Researcher: The target is the Salmonella enterica phenylalanine–tRNA ligase beta subunit, possibly just one domain of it: MVVRWCLNWNGISSQTVSCRRRGEISRFPANRRDIAVVVAENVPAADILSECKKVGVNQVVGVNLFDVYRGKGVAEGYKSLAISLILQDTNRTLEEEEIAATVAKCVEALKERFQASLRD

The starting binder is a nanobody: QVQLVESGGGLVQAGGSLRLSCAASGRTDSILNMGWFRQAPGKERDIVAAISWKGGNPYYADSVKGRFTISRDNAKNTVYLQMNSLKPEDTAVYYCNALLPLGGGYHFEASWGQGTQVTVSS

Where does it sit?

Modeller: Numbering each chain sequentially, it covers target strand residues V38, A40 and Y78, the loops around N42 and G73, helix residues E112 to F114, and the tail from Q115 to D120. Every structure and binding outcome here comes from computation, not measurement. Each round is compared with the incumbent, the best design so far.

Researcher: Does binding rise after N33L with A110W?

Modeller: No, it is predicted to fall. Binder N33 in CDR1 hydrogen-bonds to the target's Q115 backbone, which leucine's side chain cannot do. A110 in CDR3 only grazes target A75, E76 and Y78, and tryptophan may crowd them. The variant cannot be placed reliably, and either edit could be responsible.

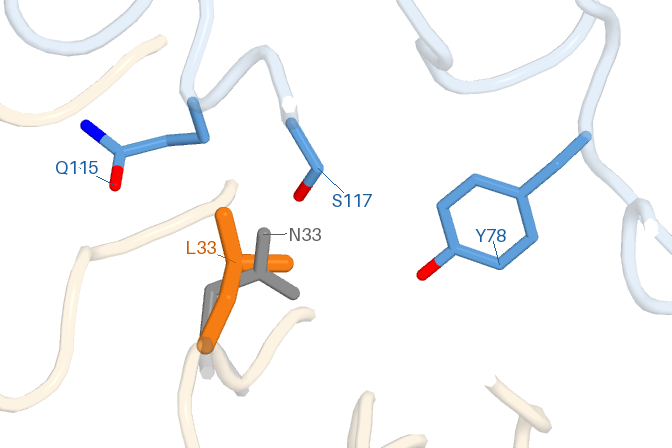
N33L laid onto the incumbent's pose near target Y78, Q115 and S117, with the old side chain gray, the new one orange and target residues blue. Only one of the repeated predictions is pictured each time, with dashes for its possible hydrogen bonds; the text goes by what most predictions agree on, which may be fewer bonds.

Researcher: Does N57A strengthen the hold on the target?

Modeller: No, predicted binding stays roughly where it was. This CDR2 position loses a backbone hydrogen bond with target E112 but keeps the one from its backbone to Q115. The asparagine side chain seems dispensable.

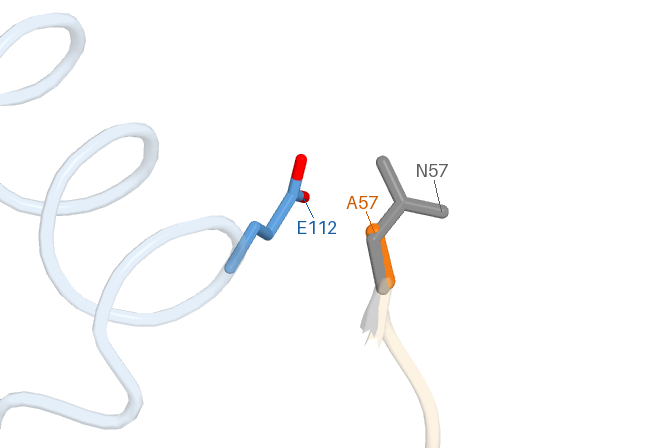
N57A beside target E112.

Researcher: Is F108L worth pursuing?

Modeller: No, it is predicted to bind worse. Binder F108 in CDR3 rests against target V38, S117 and R119 and shares a backbone hydrogen bond with G73. With leucine the pose becomes uncertain, perhaps because it cannot fill the ring's space.

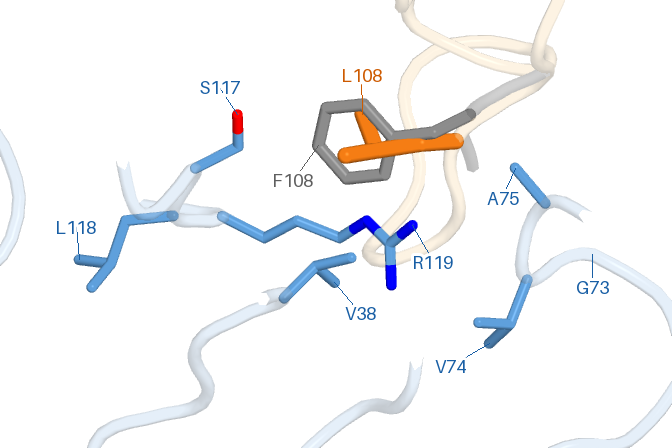
F108L among target V38, G73, S117 and R119.

Researcher: Does binding go up with G105D?

Modeller: No, the prediction goes down. Binder G105 merely brushes target L118, R119 and D120, and the variant has no dependable placement. CDR3 may need glycine's flexibility, or aspartate may repel D120.

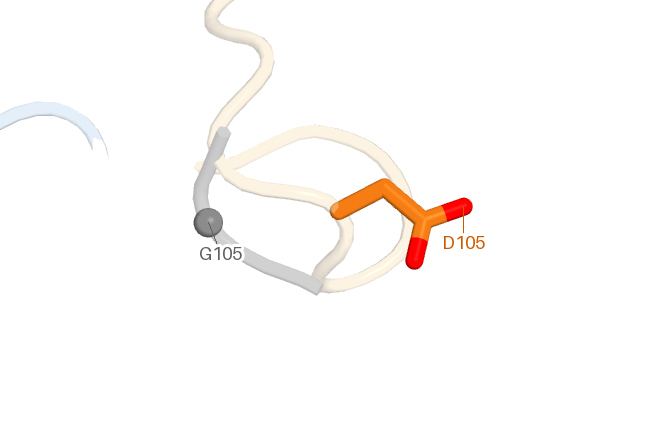
G105D laid onto the incumbent's pose, with no target residue close enough to draw.

Researcher: Do A50L and G55E together tighten the grip?

Modeller: Yes, predicted binding strengthens greatly, and this becomes the incumbent. Both are in CDR2. L50 lies against target Q115 as alanine did, plausibly filling the space better. G55 skimmed Q115, whereas E55 has no lasting target contact. Binder N57 loses its backbone bond with target E112. These contacts don't explain so large a gain, and neither edit can take sole credit.

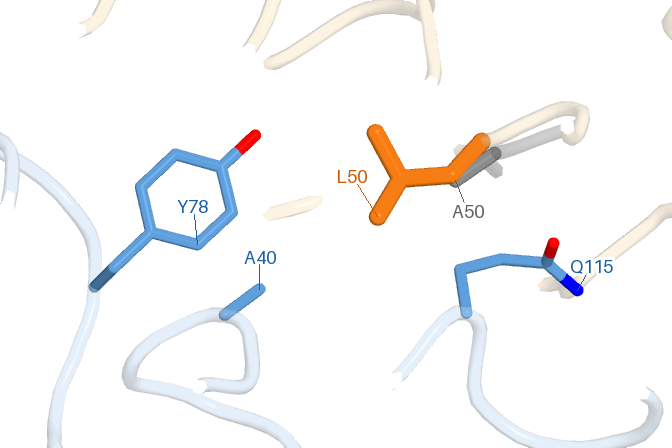
A50L near target A40, Y78 and Q115.

Researcher: Is L32I with L50I worth keeping?

Modeller: No, it is expected to bind far worse. Binder residue 32 still grazes target S117, and 50 still meets Q115. Elsewhere, hydrogen bonds vanish from binder N33 and S52 to target Q115, and from binder Y106 to target R119. Isoleucine branches closer to the backbone, so either edit might shift the loops.

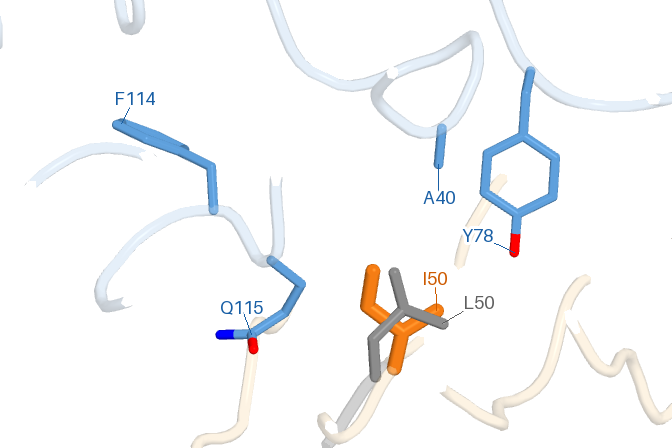
L50I near target A40, Y78, F114 and Q115.

Researcher: Does binding rise after H107D?

Modeller: Yes, it rises in the prediction, and the edit joins the incumbent. Aspartate keeps histidine's contact with target G73 and adds a salt bridge to R119. That charge pairing in CDR3 probably outweighs the loss of binder I47's backbone hydrogen bond to target N42.

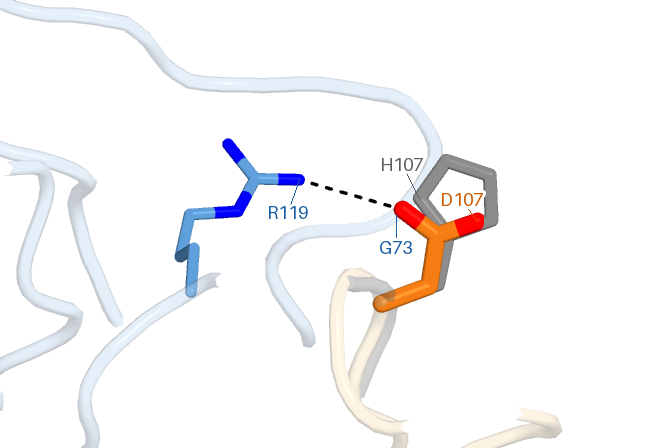
H107D with target G73 and R119.

Researcher: Does N97M strengthen the hold?

Modeller: No, modelled binding gets much weaker. Binder N97 in CDR3 both leans against target Y78 and hydrogen-bonds to it. Methionine is longer and lacks the amide, which may be why no trustworthy pose emerges.

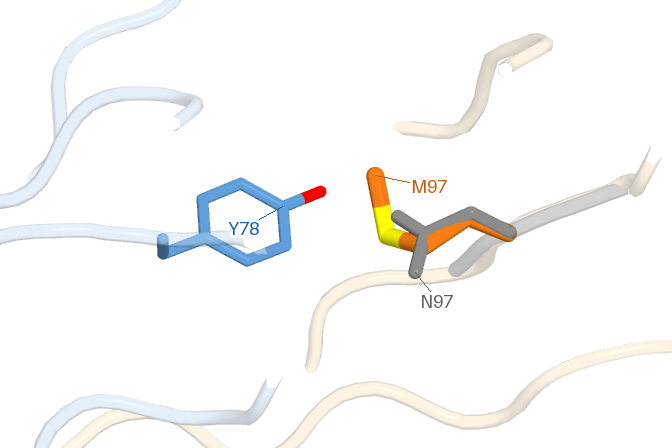
N97M laid onto the incumbent's pose beside target Y78.

Researcher: Is L50D with Y106K worth pursuing?

Modeller: No, it is predicted to bind far worse, with no settled placement. Aspartate puts a charge where leucine met target Q115. Binder Y106 lies along target R119 and D120, its backbone bonded to R119; lysine removes the ring and brings positive charge near that arginine. Either could hurt.

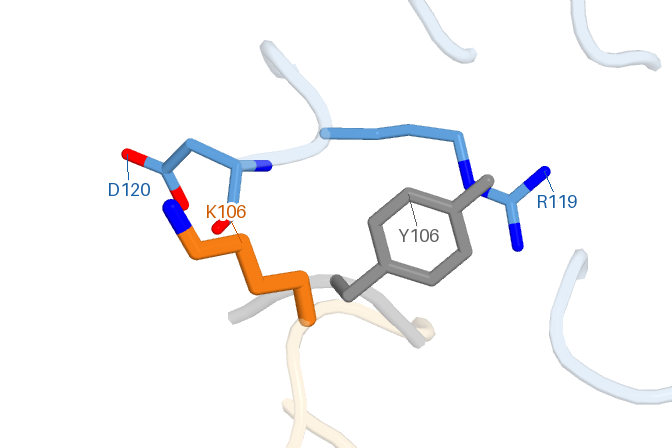
Y106K laid onto the incumbent's pose near target R119 and D120.

Researcher: Does binding improve after N57V with F108L?

Modeller: No, the prediction falls steeply. V57 keeps asparagine's contacts with target E112 and Q115. L108 keeps V38 and the G73 bond but loses S117 and R119. Binder Y106 loses its bond to target R119, N33 its packing against Q115, and R45 a salt bridge to E76. Binder I47 regains its N42 bond and Y59 reaches Q115, evidently without compensating. F108L is the likelier culprit, having hurt alone.

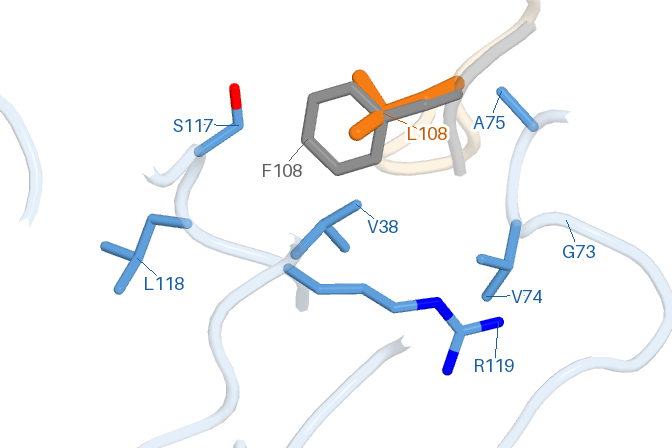
F108L among target V38, G73, S117 and R119.

Researcher: Do L50I and L99P tighten the hold?

Modeller: No, computed binding is much weaker, and the pose is unreliable. Binder L50 sat against target Q115, and L99 against Y78. Proline could distort CDR3 and give up that nonpolar contact, but L50I also featured in an earlier loss, so the blame stays unresolved.

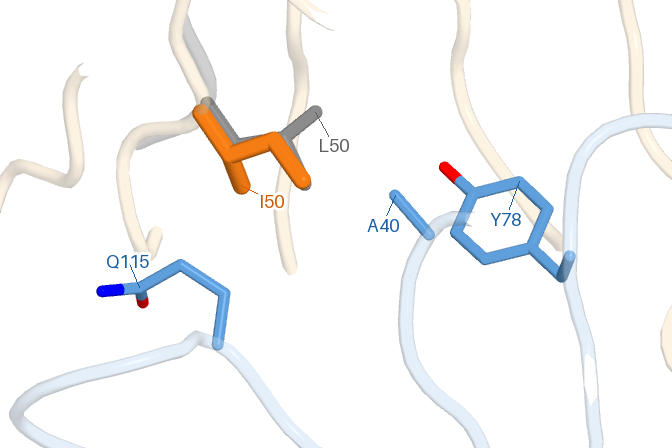
L50I laid onto the incumbent's pose near target A40, Y78 and Q115.

Researcher: Is N57D with D107S worth keeping?

Modeller: No, it is expected to bind worse. D57 keeps its contacts with target E112 and Q115, though it now sets acid beside acid. S107 still touches target G73 but loses the R119 salt bridge, and binder R45 loses its bridge to target E76. This fits a preference for negative charge at 107, without isolating it.

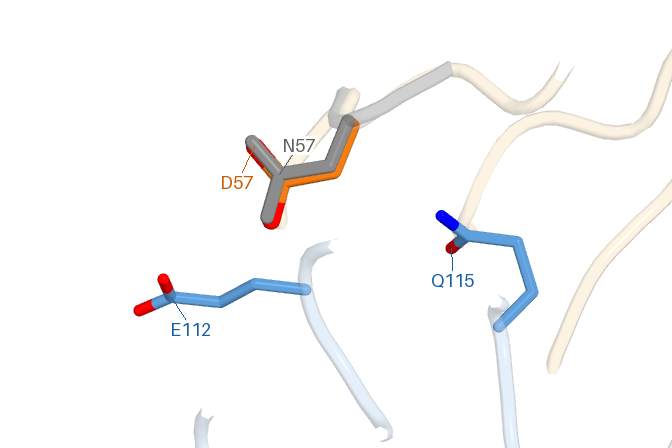
N57D beside target E112 and Q115.

Researcher: Does binding rise after L32V with F108L?

Modeller: No, it is predicted to drop sharply. V32 skims target S117 just as leucine did. L108 again holds V38 and G73 while releasing S117 and R119. Binder N33 loses its hydrogen bond and packing with target Q115, and Y106 its bond to R119. The ring may brace the target's tail, though L32V could contribute.

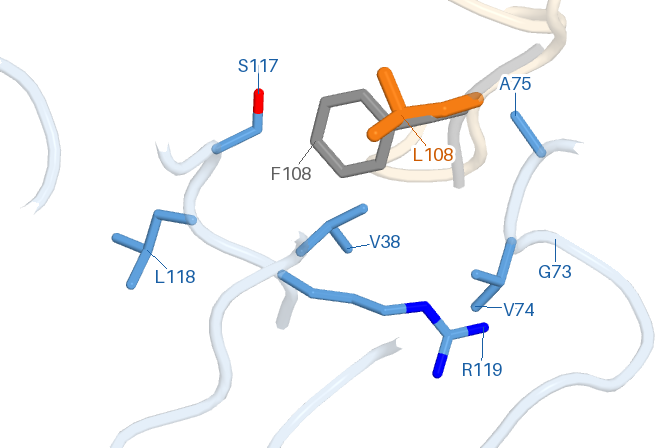
F108L with target V38, G73, S117 and R119.

Researcher: Do L50A and F108I strengthen the grip?

Modeller: No, predicted binding gets far weaker, and the binder has no convincing placement. Alanine shrinks the side chain facing target Q115, and isoleucine removes the ring from V38, S117 and R119. The starting design docked with A50, so I suspect F108I for the lost pose, though both may cost binding.

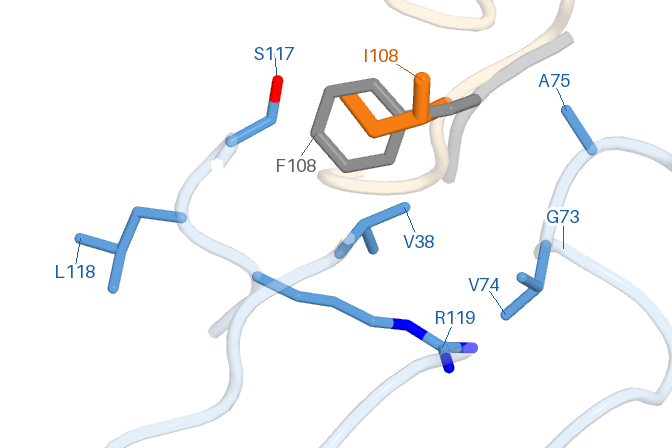
F108I among target V38, G73, S117 and R119.

Researcher: Is P58A worth pursuing?

Modeller: Not for binding, which is predicted to be about unchanged. Proline and alanine both only brush target R113 and Q115, so this CDR2 position seems peripheral. The incumbent stays.

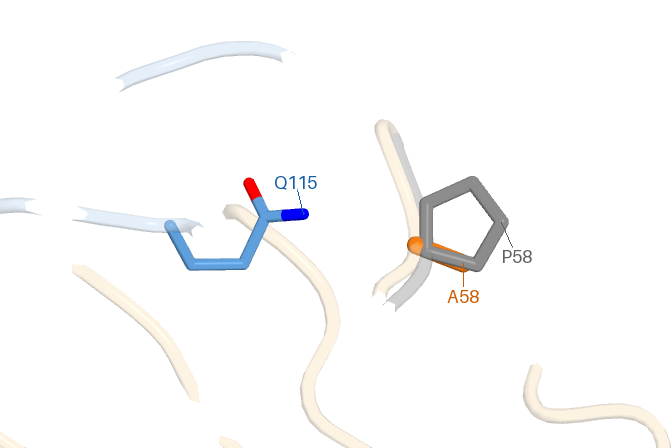
P58A near target Q115.

Researcher: Which design comes out best overall?

Modeller: The one carrying A50L, G55E and H107D, with a confidently modelled interface and far better predicted binding than the start: QVQLVESGGGLVQAGGSLRLSCAASGRTDSILNMGWFRQAPGKERDIVALISWKEGNPYYADSVKGRFTISRDNAKNTVYLQMNSLKPEDTAVYYCNALLPLGGGYDFEASWGQGTQVTVSS

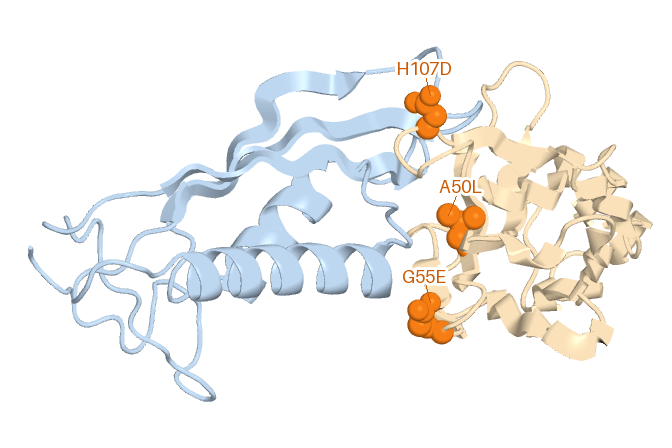
The whole final complex, with the target pale blue, the binder pale orange and side chains that differ from the start as orange spheres.

Researcher: What does this target want from a binder?

Modeller: The predictions favor a CDR3 that holds the target's tail, with phenylalanine at 108 against V38, S117 and R119, and aspartate at 107 pairing with R119. They also favor glycine at binder 105 and the hydrogen-bonding N97 at target Y78. Binder Y106 and L99 look worth retaining, though each was changed only in a pair.

Around target Q115, they favor leucine at binder 50, introduced together with E55, and intact hydrogen bonds from binder N33 and S52. Binder F37, R45, D46, I47 and Y59 complete the modelled interface but are untested. Alanine is tolerated at binder 57 or 58.

The predictions argue against aliphatic replacements for F108, methionine at 97 and aspartate at 105. On paired evidence only, they also discourage isoleucine or aspartate at 50, isoleucine or valine at 32, and giving up the negative charge at 107.